# Designing a minibinder against a family M41 peptidase

The target is a family M41 peptidase from Pseudonocardiaceae.

Target sequence: MASREIHPHRLAVAVHELGHWVVAKDASIRVLKVRLSGSGAGTNGLCRVRWPNDDDGALDHAYLLFWLAGCEAQRLHSEKTGTKLDTSGWSADLAKFKKVRRQHAPSRKWSESSLRADARRLVRAHWSEISRLAPRLAERGHL

Starting binder sequence: MSELDPDEREALAIVEARGGLRALTADFVAEPSSLTPAARAALGERSEDDLDVAYFIVRRRLRR

Every structure and every effect on binding described here is computed, not measured.

## Round 1: A30P and F56Y

What do a loop proline and an added hydroxyl on helix 3 do? Together they are predicted to boost binding, and this design becomes the template.

Binder F56 rests against target D60, Y63 and V100. In a shifted pose, Y56 still lies against target Y63 and V100 and now hydrogen-bonds to target D60 and H104. Binder position 30 has no lasting contact before or after, so the hydroxyl is the likelier contributor.

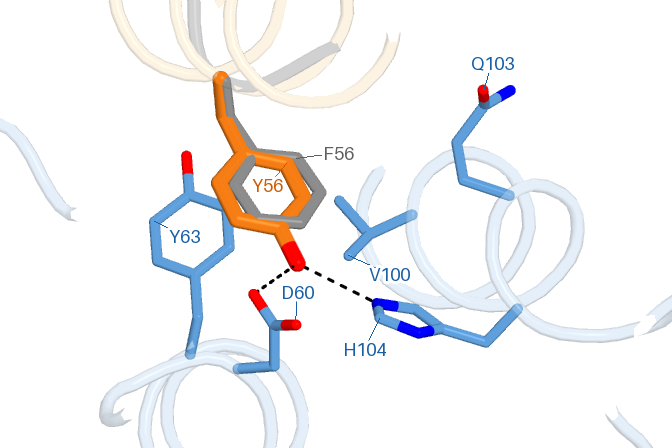
F56Y among target D60, Y63, V100 and H104, with the old side chain gray, the new one orange and target residues blue. Each close-up shows one of several predicted models, with close polar atoms joined by dashes; the text goes by what most predictions agree on, which may be fewer bonds.

## Round 2: D7A and E31Q

How does the binder respond to losing two negative charges? Predicted affinity decreases, so the template stays.

Binder D7, on helix 1, touches target K99 and forms a salt bridge with target R102, whereas alanine only grazes target Q103. Binder loop position 31 stays clear of the interface, which points to the lost bridge as the probable cost.

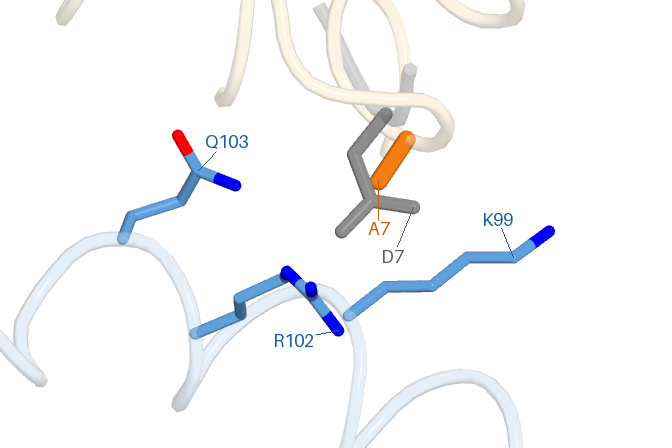
D7A beside target K99, R102 and Q103.

## Round 3: Y56S and R63Y

What if helix 3 gives up one tyrosine and gains another? The pair is predicted to diminish binding sharply and is dropped.

Serine lacks the ring and reach of binder Y56, and tyrosine cannot reproduce the salt bridge from binder R63 to target D60. Either loss could matter, but the variant cannot be placed reliably, so this is inferred from the template.

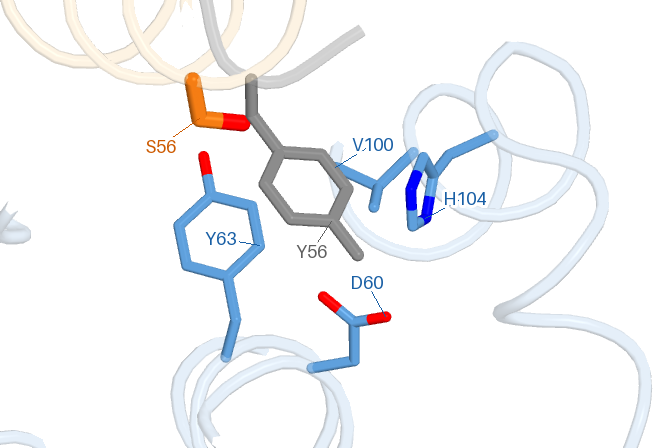
Y56S with target D60, Y63, V100 and H104.

## Round 4: A23S, P30A and R46L

What comes of three loop substitutions? Predicted affinity is essentially unchanged, and the template is retained.

None of these binder positions holds a steady contact with the target, before or after. Since undoing the proline has no evident cost here, F56Y looks still more like the source of the gain in round 1.

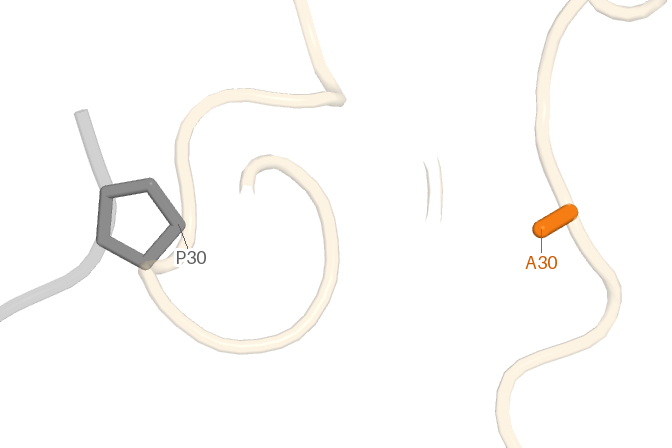
P30A, with the old binder laid onto the new pose and no target residue close enough to draw.

## Round 5: D7Q and R59H

How do glutamine and histidine compare with the charged residues they replace? They are predicted to diminish binding, and neither is kept.

Binder Q7 hydrogen-bonds to target Q103 and the backbone of target K99, but has no salt bridge with target R102. Binder H59 preserves the arginine's hydrogen bond to target N53. The bridge from binder R63 to target D60 also disappears, suggesting that the new hydrogen bonds do not repay the lost charge pairs.

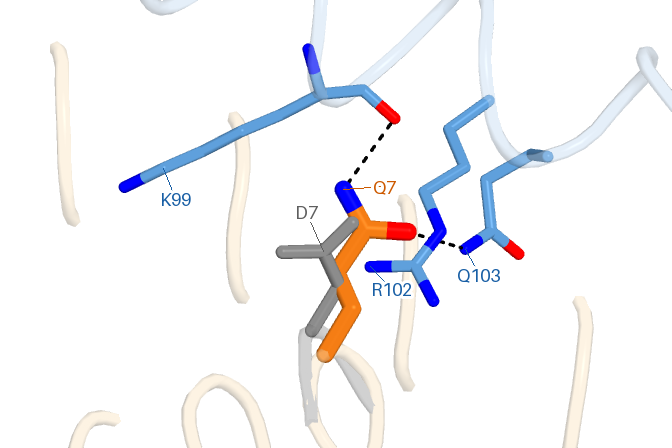
D7Q near target K99, R102 and Q103.

## Round 6: D7T and V53H

What happens with threonine on helix 1 and histidine in the middle of helix 3? Predicted affinity decreases steeply, leaving the template in place.

Binder V53 nestles among target W67, K96 and V100, where a larger, more polar histidine plausibly fits poorly. However, the charge of binder D7 is gone too, and no dependable pose emerges to help separate the effects.

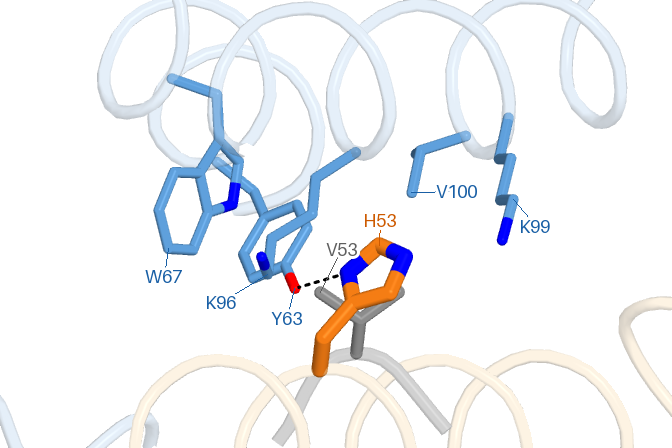
V53H among target Y63, W67, K96, K99 and V100.

## Round 7: V29Y and D49S

Does binding change with a loop tyrosine and a serine early in helix 3? Predicted affinity holds about level, and the template stands.

Binder Y29 reaches target R50, which valine does not. Binder S49 gives up the aspartate's salt bridge with target R48, but stays against target W67 and K96 and hydrogen-bonds to that lysine. The bridge may be dispensable, or the new contacts may offset its loss.

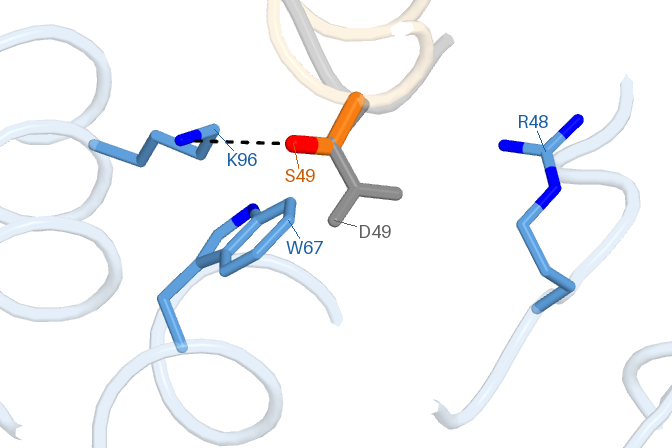
D49S beside target R48, W67 and K96.

## Round 8: D7A, S47D and I57L

What follows from moving an aspartate into a loop and exchanging isoleucine for leucine? The combination is predicted to diminish binding and is set aside.

Binder D47 gains a salt bridge with target K96, and L57 keeps the isoleucine's contacts with target K99 and Q103, but A7 loses touch with the target. Binder D5 and E8 replace E10 as partners of target K99. Binder V53 leaves target V100, and binder R60 loses its hydrogen bond to the backbone of target Q103. These losses apparently outweigh the gains.

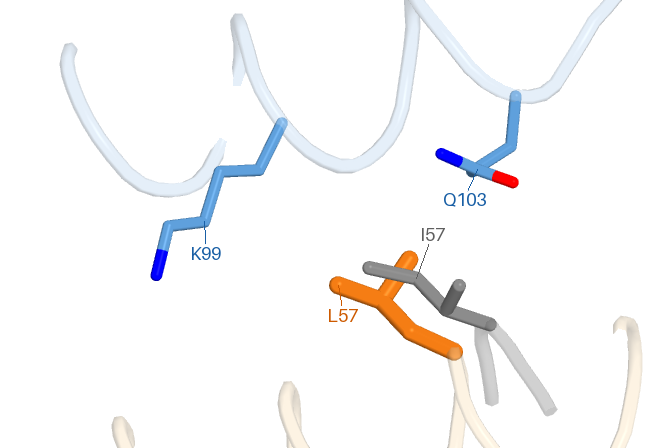
I57L against target K99 and Q103.

## Round 9: F28L, E45D and I57M

How do three chemically conservative substitutions fare? Predicted affinity decreases, so none carries forward.

Binder F28 brushes target N53 and binder E45 touches target L46, and their replacements lose these contacts. Binder M57 still meets target K99 and Q103. Yet, as in round 8, binder E10 loses its bridge to target K99 and binder R60 its bond to the target Q103 backbone. Isoleucine's shape may help seat the helix, though no variant isolates it.

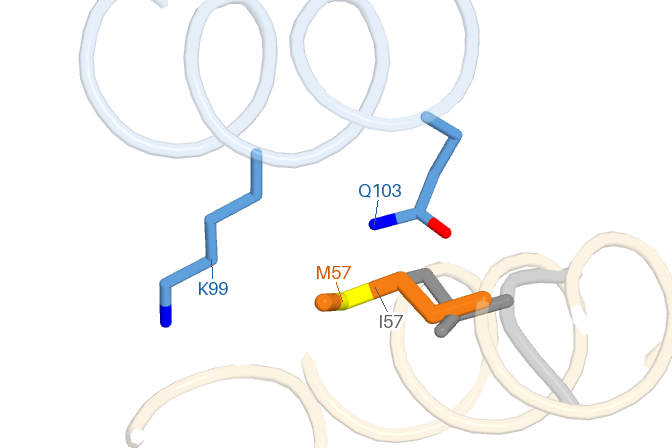
I57M against target K99 and Q103.

## Round 10: A26G, E48L and Y56L

What is the effect of a loop glycine plus two leucines on helix 3? A large decrease in predicted affinity follows, and the template is unchanged.

In the template, binder A26 grazes target N53 and binder E48 lies against target R48. The variant's placement is uncertain, but leucine cannot make the hydrogen bonds of binder Y56 to target D60 and H104. That is a plausible cause, although a looser loop or the missing acid could contribute.

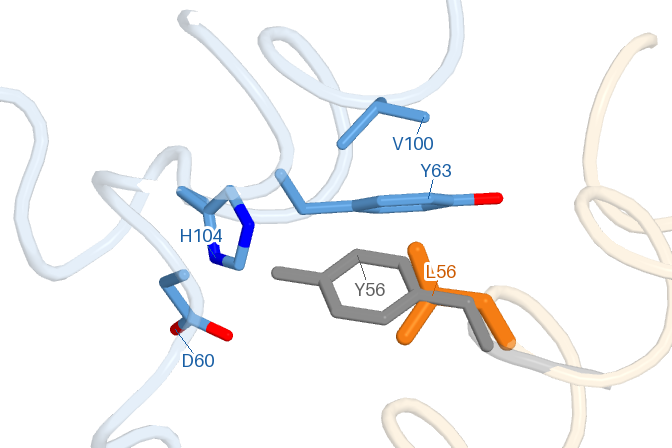
Y56L with target D60, Y63, V100 and H104.

## Round 11: D27S and I57Q

What do neutral polar side chains do at binder positions 27 and 57? They are predicted to diminish binding greatly and are discarded.

The template sets binder D27 against target N53, and binder I57 against target K99 and Q103. Glutamine may cover the hydrocarbon portions of those two long side chains less well than isoleucine. With no trustworthy pose, a cost from the serine remains possible too.

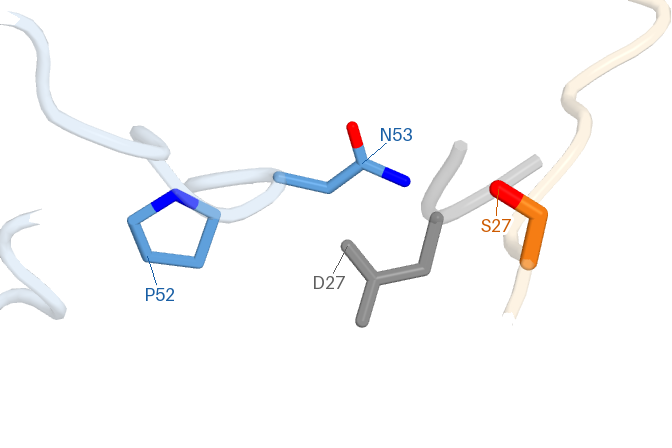
D27S near target P52 and N53, with the variant laid onto the template's pose.

## Round 12: A26L and Y56I

What about leucine in the loop and isoleucine at binder position 56? Predicted affinity decreases drastically, and the template remains.

The variant finds no reliable placement, and extra bulk at binder position 26, near target N53, may play a part. Still, designs with serine, leucine or isoleucine at binder position 56 all fare very poorly. Each carries other substitutions, but the pattern suggests that the site by target Y63 and V100 prefers an aromatic ring.

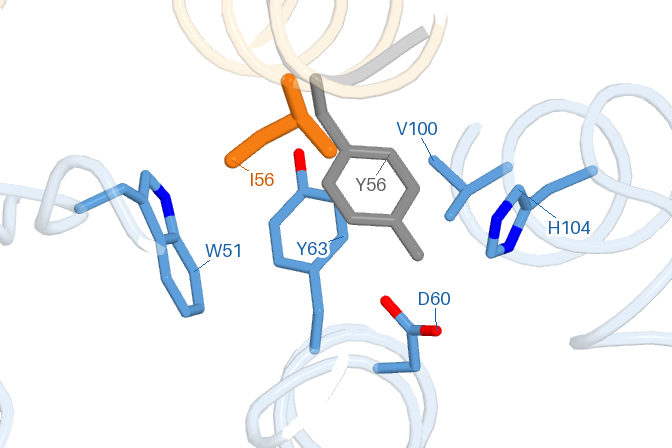
Y56I among target W51, D60, Y63, V100 and H104.

## Round 13: D52A, I57Q and R63K

How does helix 3 take these three substitutions at once? They are predicted to diminish binding severely, so none is adopted.

Binder D52 only skims target V49 and Y63 in the template, while binder R63 touches target D55 and pairs with target D60. Lysine keeps the charge but lacks arginine's broad hydrogen-bonding group. I57Q, shared with round 11, is a reasonable suspect, though the pose is too uncertain to tell.

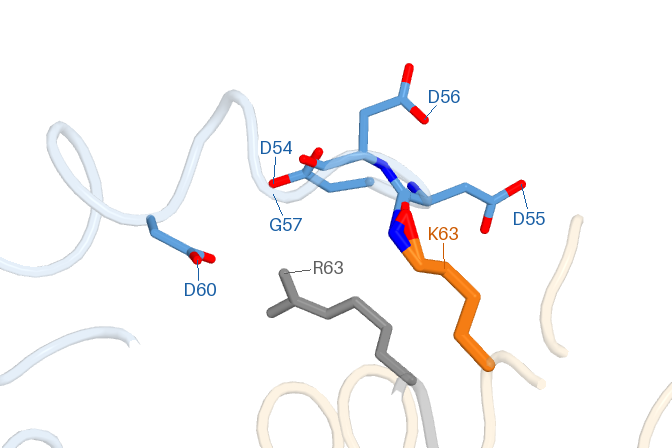
R63K beside target D54, D55, D56 and D60.

## Round 14: V29Y and D50W

What results from adding two large aromatic residues? Predicted affinity increases, making this design the new template.

Binder D50 forms a salt bridge with target K96, whereas W50 spreads across target A95, K96 and K99. New bridges link binder D49 to target K96 and binder D7 to target K99. Binder Y29 has no persistent contact this time, so the gain plausibly comes from the tryptophan covering the lysines' hydrocarbon stems while other acids meet their charges.

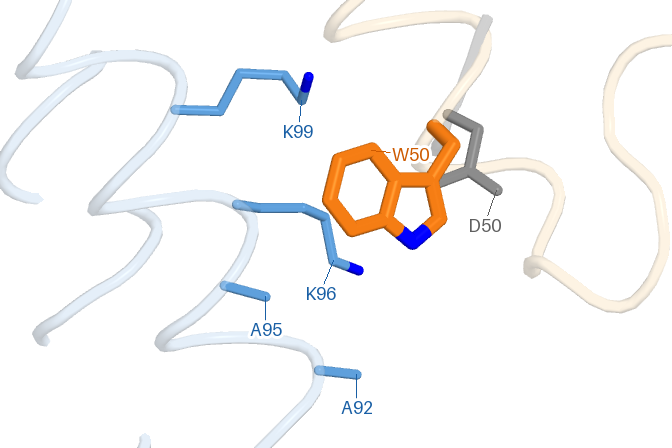
D50W with target A92, A95, K96 and K99.

## Round 15: D49R, W50D and L51Y

What if the aspartate returns to binder position 50, flanked by arginine and tyrosine? This trio is predicted to diminish binding, and the round 14 template stays.

The pose shifts. Binder R49 pairs with target D93 and touches target L46 and W67, giving up the aspartate's bridges to target R48 and K96. Binder D50 trades the tryptophan's broad contact for a bridge to target K96, while binder position 51 stays off the interface. Placing arginine near two positive target residues may be the liability.

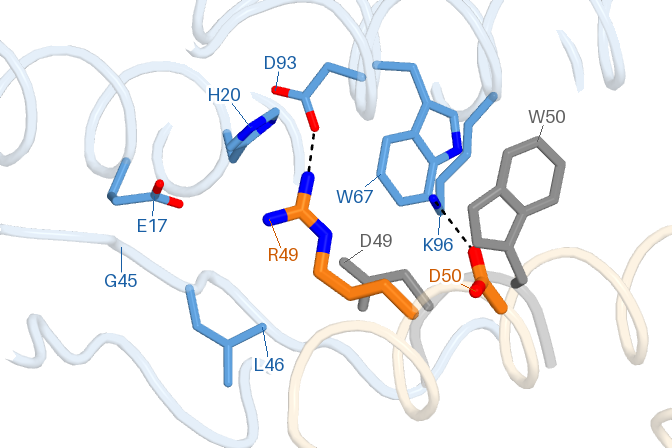
D49R and W50D near target L46, W67, D93 and K96.

## Round 16: D49R and L51Y

How do the same flanking substitutions behave with binder W50 left in place? Predicted affinity decreases sharply, and they are not kept.

No credible pose emerges. The only difference from round 15 is at binder position 50, so aspartate suits this background better than tryptophan. A likely reason is that target K96 now has no acidic partner at binder position 49 or 50, and faces an added positive charge.

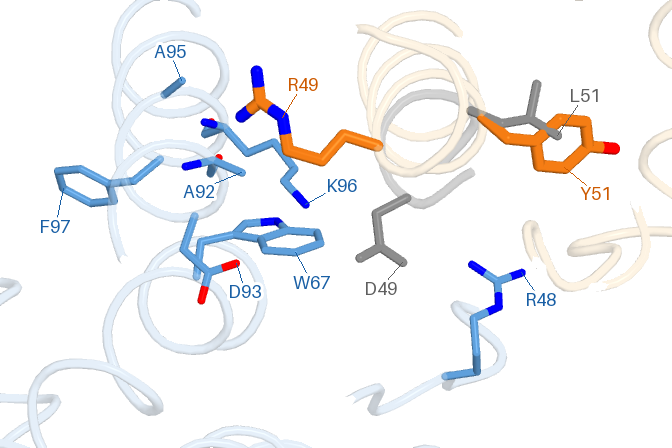
D49R and L51Y near target R48, W67, D93 and K96, with the variant laid onto the template's pose.

## Round 17: R18L, W50D and L51Y

What happens when W50D and L51Y come with a leucine on helix 1? The set is predicted to boost binding and becomes the template.

Binder D50 again exchanges the tryptophan's contacts for a bridge to target K96, and the bridges gained in round 14 disappear. Binder D27 now pairs with target R30, binder V53 reaches target K99, and binder R59 hydrogen-bonds to target N53. Binder positions 18 and 51 have no stable contact before or after, so local contacts do not readily explain the gain. The contrast with round 15 supports keeping binder D49, although R18L also differs.

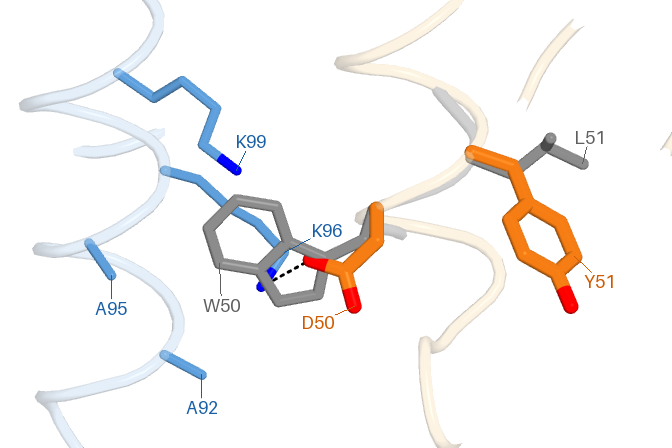
W50D and L51Y with target A92, A95, K96 and K99.

## The final design

The round 17 design is the best overall, with predicted affinity far above that of the starting binder and a confidently modelled interface. It carries R18L, V29Y, A30P, L51Y and F56Y.

Final binder sequence: MSELDPDEREALAIVEALGGLRALTADFYPEPSSLTPAARAALGERSEDDYDVAYYIVRRRLRR

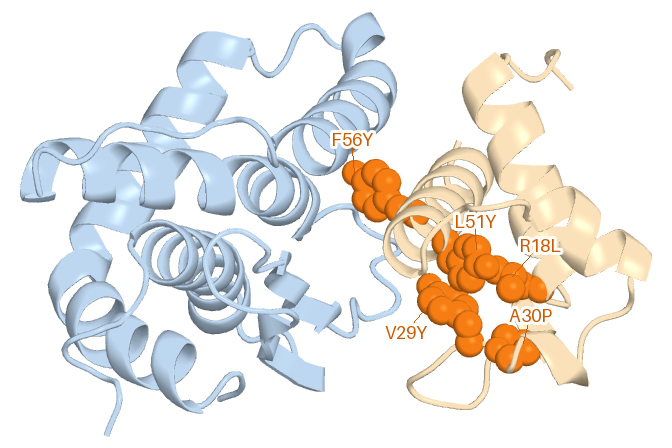
The whole final complex, with the target pale blue, the binder pale orange and side chains that differ from the start as orange spheres.

## What this target wants from a binder

The predictions favor an interface carried by binder helix 3, centered on a compact hydrophobic V53, an aromatic Y56 and a branched I57. Together these cover target Y63, W67, V100 and Q103 and the nearby lysines, while the tyrosine hydroxyl reaches target D60 and H104.

Around this center, they favor complementary charges. Binder acids E48, D49, D50 and D52 face target R48 and K96, while binder R60 and R63 pair with target D60. On helix 1, binder D7 and E10 meet target R102 and K99. There is some latitude: binder position 50 accepts aspartate or tryptophan depending on its neighbors, and position 49 tolerates serine alongside V29Y.

The predictions disfavor designs that remove the binder's ring at position 56, neutralize D7, or replace I57 or R63, as well as those with histidine at 53 or arginine at 49. These substitutions all come in combination with others, so the patterns that recur across rounds are the firmest guide.